Engineer: A loop threonine sits at the heart of this site on the pyocin activator protein PrtN, from Pseudomonadota. The target sequence is: MQNSISVNAEMIEKILFDRHGPLITDDDLRIALGYKSTEAFRQALTRKTVPIPIFTFENRRGKYALVKDVAHLLATLRNDALTK

The starting nanobody, numbered sequentially along its chain, is: EVQLVESGGGLVQPGGSLRLSCAASRFSIMIYIMYWVRQAPGKGLEWVSEITGADDYTKYPDSVKGRFTISRDNAKNTLYLQMNSLRPEDTAVYYCAAKRPKFDDGDDDGEPDYRGQGTLVTVSS

Predicted complex (target, then binder):
Amino acid sequence: MQNSISVNAEMIEKILFDRHGPLITDDDLRIALGYKSTEAFRQALTRKTVPIPIFTFENRRGKYALVKDVAHLLATLRNDALTK
Amino acid sequence: EVQLVESGGGLVQPGGSLRLSCAASRFSIMIYIMYWVRQAPGKGLEWVSEITGADDYTKYPDSVKGRFTISRDNAKNTLYLQMNSLRPEDTAVYYCAAKRPKFDDGDDDGEPDYRGQGTLVTVSS
């Protein structure tokens, strides 16, 4: 049994999946990642500092991420804060 | 506590190569902007390279572009700097640094959240 980032990520993923399904996009994505404004998120995308894959679909507007990847990031951020 | 520990420095002839490593502990380099800076004798700090984001996007100043390659292994929590075609002017103490990406519109003060103790690279005949 793992008691680490993986276990926390699975718990967060279940919560996010129940709300959004497997994909999260645009403002929901910004909020989930913790960017305080649309401009802050846009700047992070332009500077390529978002630490998970962000992707688009042809002929469809919006920036997307897998809920699984968001959950892993949130678990990592939480773990880093606790180990400081 | 958080630590960044550089290694791989040493004495090398002009035209030679070195690979620097930076082992990070107690934080995940994946979520940080990771970078190298150097300080030549009697000079200020000079930014050398940067790696960030899920696609390991890299940036270099003209002074090292084409000669230096930054990389990282997130599973080993380790940052690397491959230095090729070394010149005497590359002589410096090289520091590994980490800065958390901004989540707001606030100012970038340029200061790292973490910086290592440095490793000396001497390029001399």
């Amino acid at each position: 049994m793992q008691n680490s980032i993986s276990v926390n990520a699975e718990m967060i993923e279940k919560i996010l999946f129940d709300r959004h399904g497997p994909l999260i996009t645009d403002d929901d994505l910004r909020i989930a990642l913790g960017y305080k404004s649309t401009e802050a998120f846009r700047q992070a995308l332009t500077r390529k500092t978002v630490p998970i894959p962000i992707f688009t679909f042809e002929n469809r507007r919006g920036k997307y991420a897998l809920v699984k990847d968001v959950a892993h990031l949130l678990a990592t951020l939480r773990n880093d804060a606790l180990t400081k | 506590e958080v630590q960044l520990v550089e290694s791989g420095g040493g004495l090398v002839q002009p035209g030679g190569s070195l690979r620097l490593s930076c082992a990070a502990s107690r934080f995940s380099i994946m979520i940080y902007i990771m970078y190298w800076v150097r300080q030549a004798p009697g000079k200020g700090l000079e930014w050398v390279s940067e790696i960030t984001g899920a696609d390991d996007y890299t940036k270099y100043p003209d002074s090292v572009k084409g000669r230096f390659t930054i990389s990282r292994d997130n599973a080993k929590n380790t940052l690397y700097l491959q230095m090729n075609s070394l010149r005497p002017e590359d002589t410096a103490v090289y520091y590994c640094a980490a800065k958390r990406p901004k989540f707001d519109d606030g100012d970038d003060d340029g200061e790292p959240d973490y910086r290592g103790q440095g490793t000396l690279v001497t390029v001399s005949s």

Analyst: That is target Thr49, which meets binder Ile33, Thr52 and Pro101. The binder's CDR1 loop lies against the target helix carrying Leu77 and Asp80, CDR2 follows target Lys48 to Pro53, and CDR3 reaches target Tyr35 and Lys36. All structures and binding effects here are computed, not measured.

Engineer: Do the binder swaps Tyr57Pro and Phe103Tyr bring stronger binding than the start, our reference?

Analyst: No, predicted binding weakens. In the reference, Tyr57 rests on target Lys48 and Phe103 on target Tyr35. This candidate has no reliable pose, so the cause is unclear, though proline may distort CDR2.

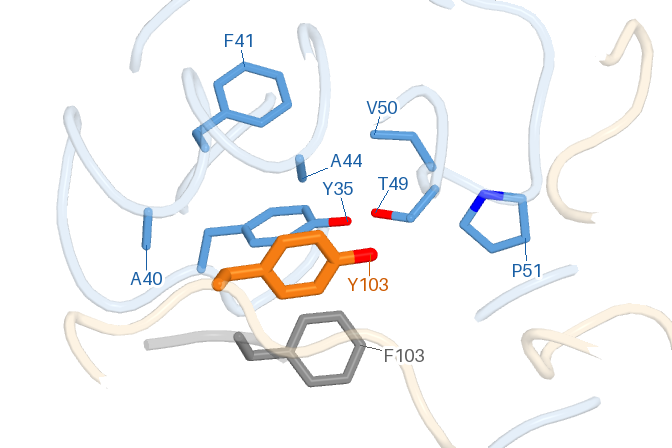
Phe103Tyr laid onto the reference pose, with the old side chain gray, the new one orange and target residues, including Tyr35 and Phe41, blue. Each close-up shows one of several predicted models, with close polar atoms joined by dashes; the text counts only contacts that most of the models share.

Engineer: Tell me whether Ser28Ile with Tyr57Glu gains or loses affinity.

Analyst: It loses predicted affinity, and its placement is uncertain. Isoleucine lacks the hydroxyl that bonds to target Asp80, and glutamate removes the ring lying on target Lys48. Either could matter.

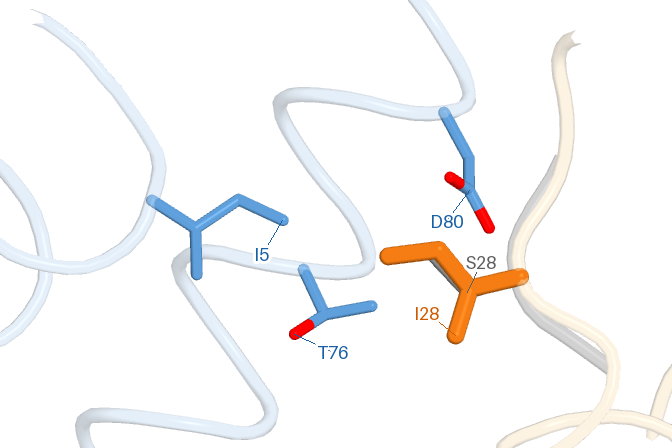
Ser28Ile laid onto the reference pose near target Thr76 and Asp80.

Engineer: How do Ser28Ala and Ile31Leu look for binding?

Analyst: Unremarkable, with computed binding about unchanged, so the reference stays. Ala28 keeps only the backbone hydrogen bond to target Asp80. Leu31 trades target Pro51 and Leu73 for Thr76 and Asp80, retaining Leu77. New hydrogen bonds from binder Tyr32 and Gly53 may compensate.

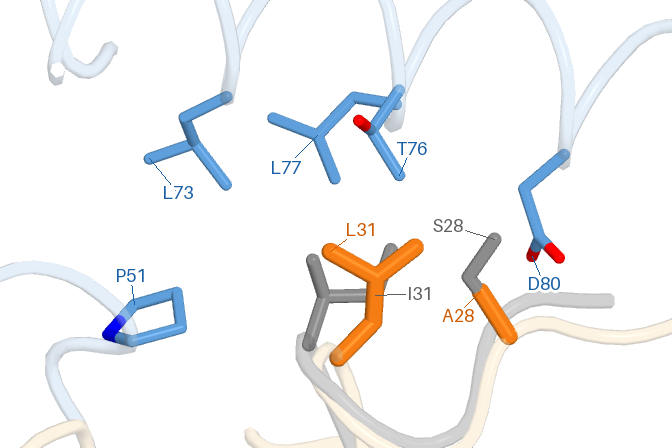
Ile31Leu and Ser28Ala beside target Thr76, Leu77 and Asp80.

Engineer: With Asp107Glu and Asp108Tyr, would the binder hold on more firmly?

Analyst: Yes, more firmly by prediction, and this becomes the reference. Neither aspartate has a steady target contact, whereas Glu107 grazes target Arg47 and Tyr108 lies against it. Binder Tyr32 also bonds to target Lys84. An aromatic ring suits arginine's flat, charged end, though neither swap is tested alone.

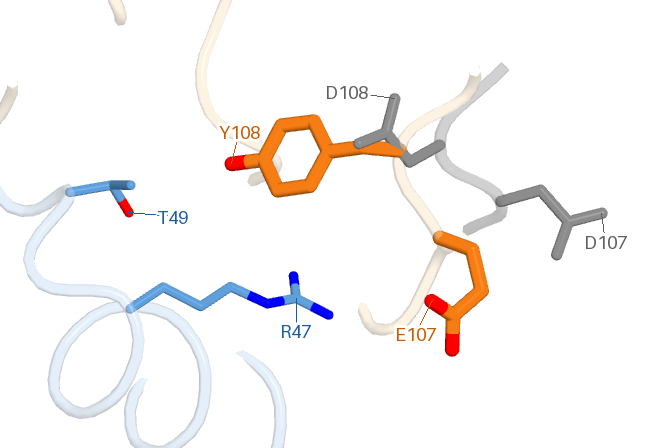
Asp108Tyr and Asp107Glu near target Arg47 and Thr49.

Engineer: Does binding survive Ile31Val and Tyr57Ile intact?

Analyst: No, it is predicted to weaken sharply, with no dependable pose. Ile31 covers target Pro51 and Leu77, and Tyr57 meets target Lys48. The smaller replacements may fall short of them.

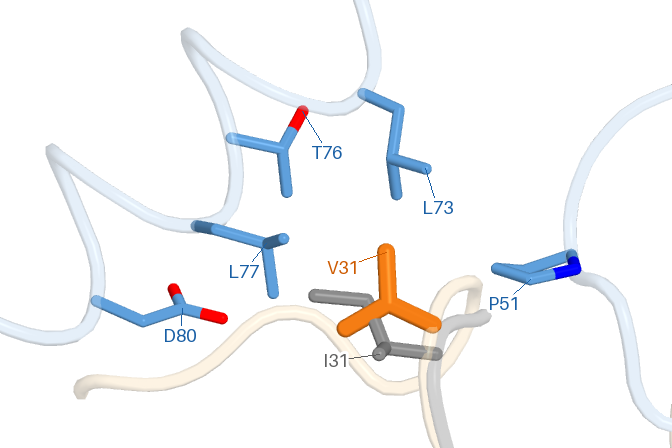
Ile31Val near target Pro51, Leu73 and Leu77.

Engineer: Explain what Ile31Leu with Asp104Phe does to binding.

Analyst: It greatly impairs modelled binding, leaving the new contacts unknown. Asp104 only brushes target Lys36, Ala40 and Gln43. Since Leu31 is tolerated alongside Ala28, I suspect the bulky phenylalanine at this largely polar edge.

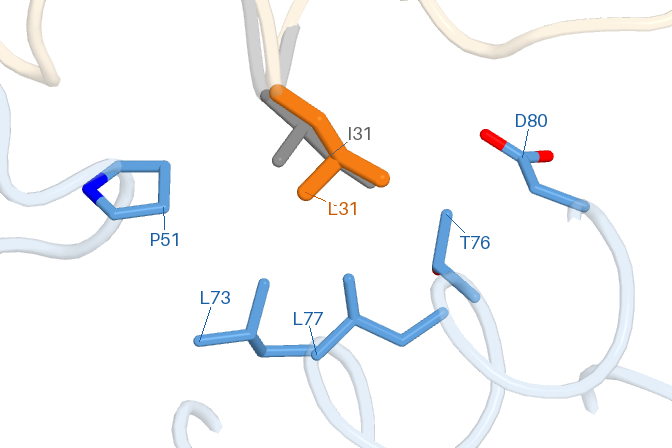
Ile31Leu near target Pro51, Thr76 and Leu77.

Engineer: Do Thr52Ser and Lys102Arg bring stronger binding than the reference?

Analyst: Yes, stronger binding is predicted, and both carry forward. Thr52 merely skims the target loop, while Ser52 hydrogen-bonds to the backbone of target Lys48 and sits against Thr49. Losing a methyl may let the hydroxyl approach. Position 102 grazes target Tyr35 either way, so its share is unclear.

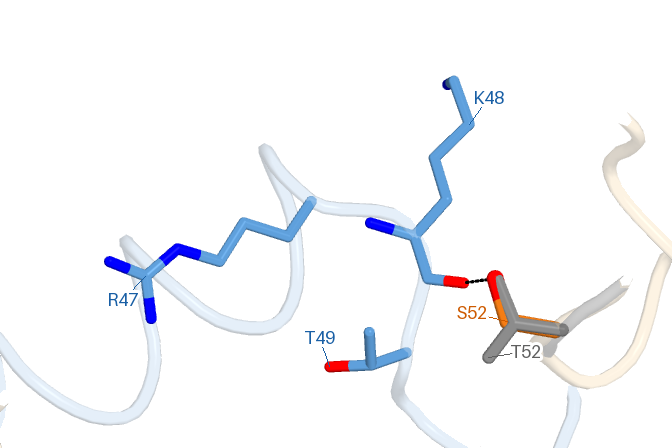
Thr52Ser beside target Arg47, Lys48 and Thr49.

Engineer: Tell me whether Ser52Met with Arg102Leu gains or loses affinity.

Analyst: It loses a great deal of predicted affinity and cannot be placed reliably. Methionine lacks serine's hydroxyl and may crowd target Lys48, while leucine removes a charge near target Tyr35.

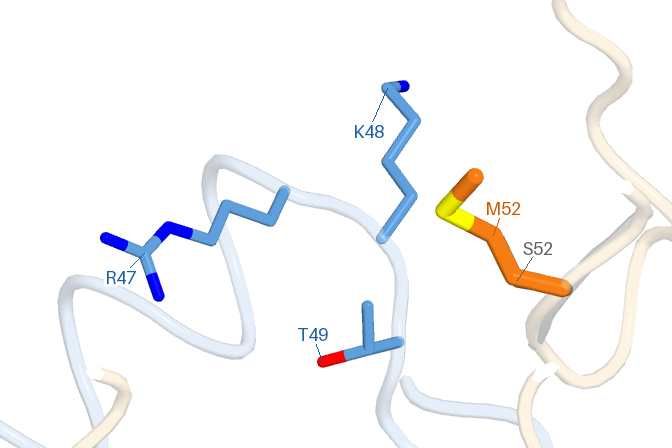
Ser52Met beside target Arg47, Lys48 and Thr49.

Engineer: How do Tyr32His and Asp105Thr look?

Analyst: Very poor; computed binding deteriorates steeply. His32 loses the hydrogen bond to target Lys84 and just skims Asp80. Thr105 gives up bonds to target Ser37 and the Ala40 backbone, plus contact with Glu39. Binder Glu107 also loses a salt bridge to target Arg47. These polar losses plausibly add up.

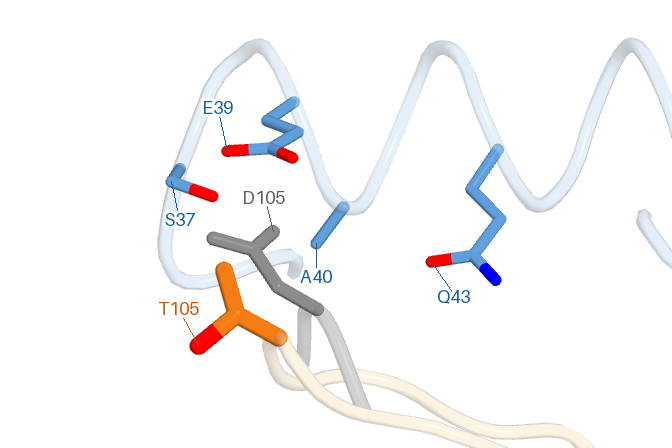
Asp105Thr near target Ser37, Glu39 and Ala40.

Engineer: Would Ser28Arg with Asp105Ser give a firmer hold?

Analyst: No, a looser one is expected. Arg28 reaches target Thr76 but keeps only the backbone bond to Asp80. Ser105 sits loosely by target Glu39, Ala40 and Gln43. Aspartate may be better suited to accepting hydrogen bonds at the start of that helix.

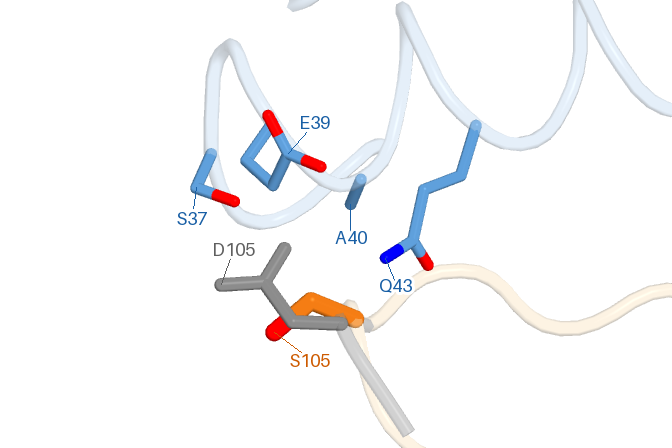
Asp105Ser near target Ser37, Ala40 and Gln43.

Engineer: Does binding survive Phe27Ile and Gly53Arg intact?

Analyst: No, modelled binding falls heavily, without a credible pose. Phe27 only brushes target Asp80 and Lys84, but Gly53 bonds backbone to backbone with target Lys48. So close an approach may leave no room for arginine.

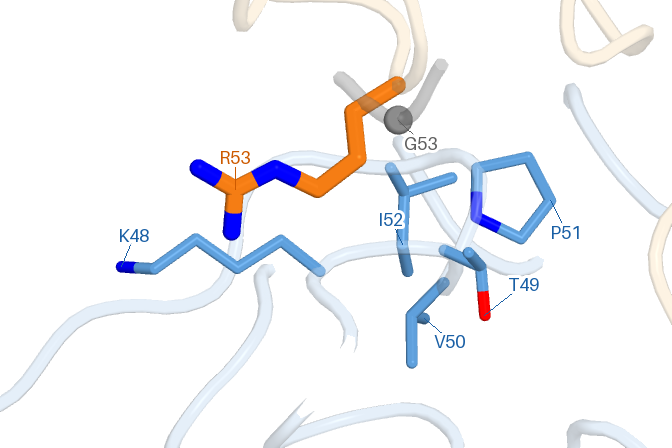
Gly53Arg beside target Lys48, Thr49 and Val50.

Engineer: Explain what Ser28Met with Tyr32Arg does.

Analyst: It severely impairs predicted binding, and no clear arrangement emerges. The hydroxyls that bond to target Asp80 and Lys84 are gone, and arginine might repel that lysine.

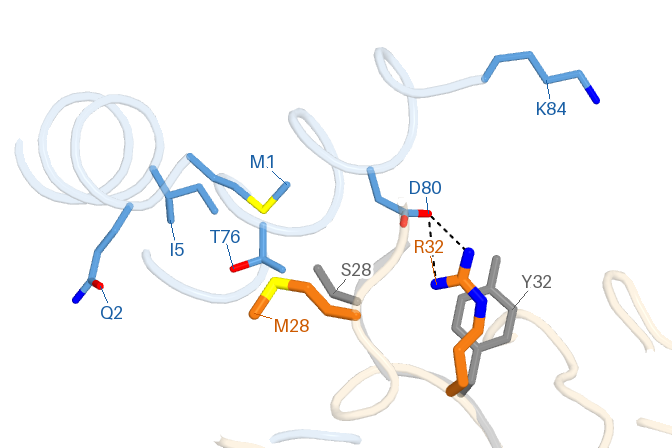
Ser28Met and Tyr32Arg near target Thr76, Asp80 and Lys84.

Engineer: Do Ile31Phe and Phe103Ile strengthen binding?

Analyst: No, computed binding is far weaker, and the pose is unresolved. A ring may crowd Ile31's place against target Pro51 and Leu77, while isoleucine cannot reproduce Phe103's aromatic contact with target Tyr35.

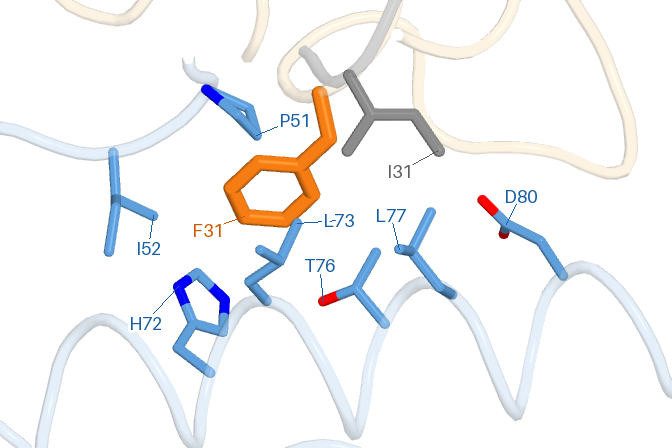
Ile31Phe among target Pro51, Leu73 and Leu77.

Engineer: Tell me whether Arg26Ser with Pro101Leu gains or loses affinity.

Analyst: It gains a great deal of predicted affinity and becomes the reference. Pro101 hardly reaches target Thr49, whereas Leu101 covers both Thr49 and Pro51. Ser26 loses a backbone bond to target Thr83. Binder Met30 now meets target Leu73, binder Ile31 leaves target Pro51 for Thr76 and Asp80, and binder Ser28 releases Asp80. Better nonpolar packing may outweigh the lost hydrogen bonds, but the swaps' contributions cannot be separated.

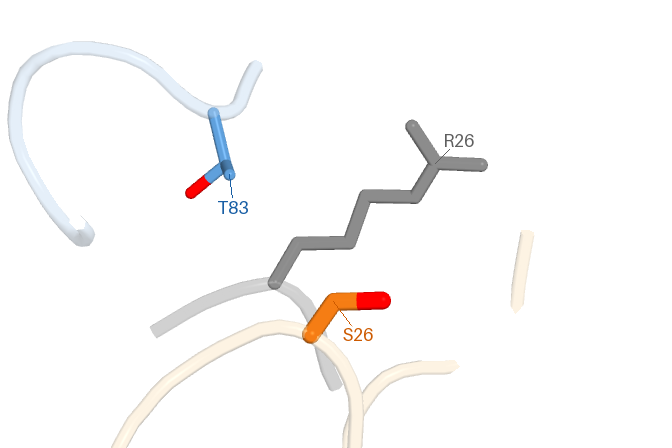
Arg26Ser beside target Thr83.

Engineer: How do Ala54Met and Phe103Tyr look?

Analyst: Very poor; expected binding drops sharply, with no trustworthy pose. Ala54 bonds to the backbone of target Val50 and nestles against Pro51, Ile52 and Pro53. Phe103 fits against target Gly34, Tyr35 and Leu77. Either spot may be too snug for extra atoms.

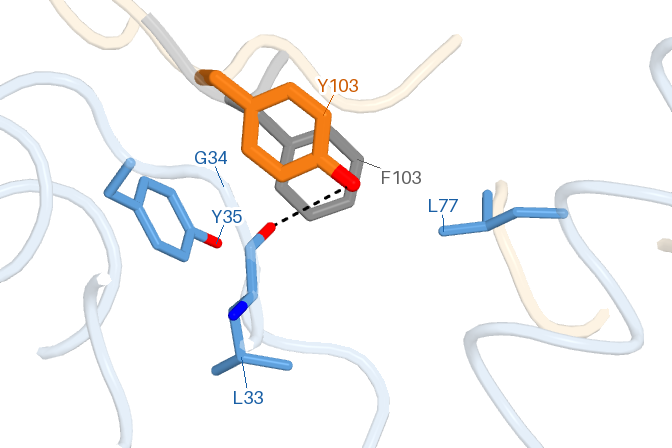
Phe103Tyr among target Leu33, Gly34, Tyr35 and Leu77.

Engineer: With Arg100Tyr and Tyr108Gln, would the binder hold more firmly?

Analyst: No, far less firmly by prediction, and its position is uncertain. The swaps remove Arg100's salt bridge with target Asp80 and the ring resting on target Arg47. Both losses could contribute.

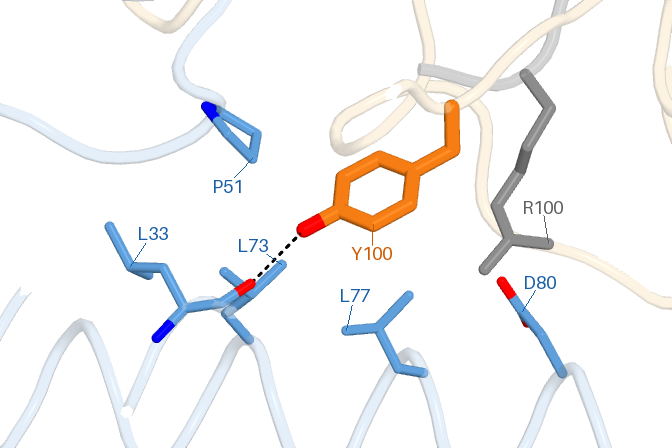
Arg100Tyr near target Leu77 and Asp80.

Engineer: Does binding survive Ile31Leu and Glu107Asp intact?

Analyst: Yes, modelled binding is about the same, so the reference stays. Leu31 keeps isoleucine's contacts with target Thr76, Leu77 and Asp80. Asp107 forms a salt bridge with target Arg47, which Glu107 now only grazes, and binder Ser28 regains its bonds to Asp80. The contacts do not explain why no gain follows.

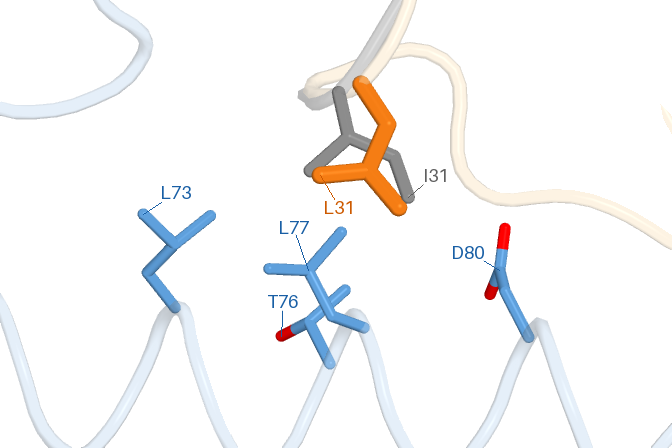
Ile31Leu beside target Thr76, Leu77 and Asp80.

Engineer: Which design is best overall?

Analyst: The one carrying Arg26Ser, Thr52Ser, Pro101Leu, Lys102Arg, Asp107Glu and Asp108Tyr. It is predicted to bind far better than the start, with a confidently modelled interface. Its sequence is: EVQLVESGGGLVQPGGSLRLSCAASSFSIMIYIMYWVRQAPGKGLEWVSEISGADDYTKYPDSVKGRFTISRDNAKNTLYLQMNSLRPEDTAVYYCAAKRLRFDDGEYDGEPDYRGQGTLVTVSS

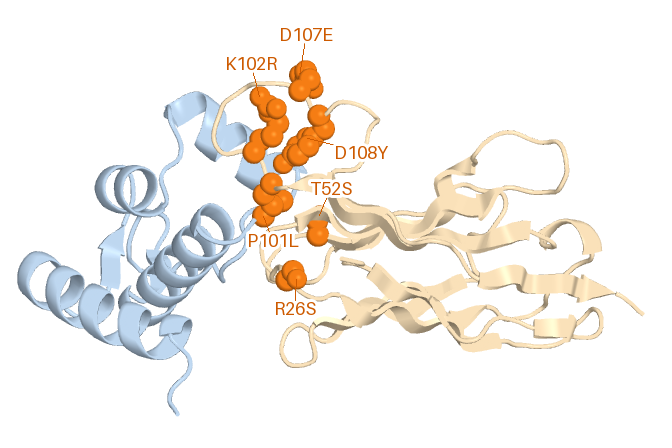
The final complex, with the target pale blue, the binder pale orange and side chains that differ from the start as orange spheres.

Engineer: What does this target want from a binder?

Analyst: The predictions favor small CDR2 residues, Ser52, Gly53 and Ala54, close to the target backbone at Lys48 and Val50. They favor nonpolar packing, with binder Ile33 and Leu101 on target Thr49, and binder Met30 and isoleucine or leucine at 31 along the target helix from His72 to Asp80.

They also favor rings at binder Tyr57, Phe103 and Tyr108, against target Lys48, Tyr35 and Arg47 respectively. Among charged residues, they favor binder Arg100 opposite target Asp80, and aspartates at 104 and 105 near target Lys36 and Ala40.

Because the swaps come in pairs, each preference is an inference. On that basis, avoid bulk at binder positions 52 to 54, removal of the tyrosines at 32, 57 and 108, and replacement of Arg100, Phe103 or Asp105.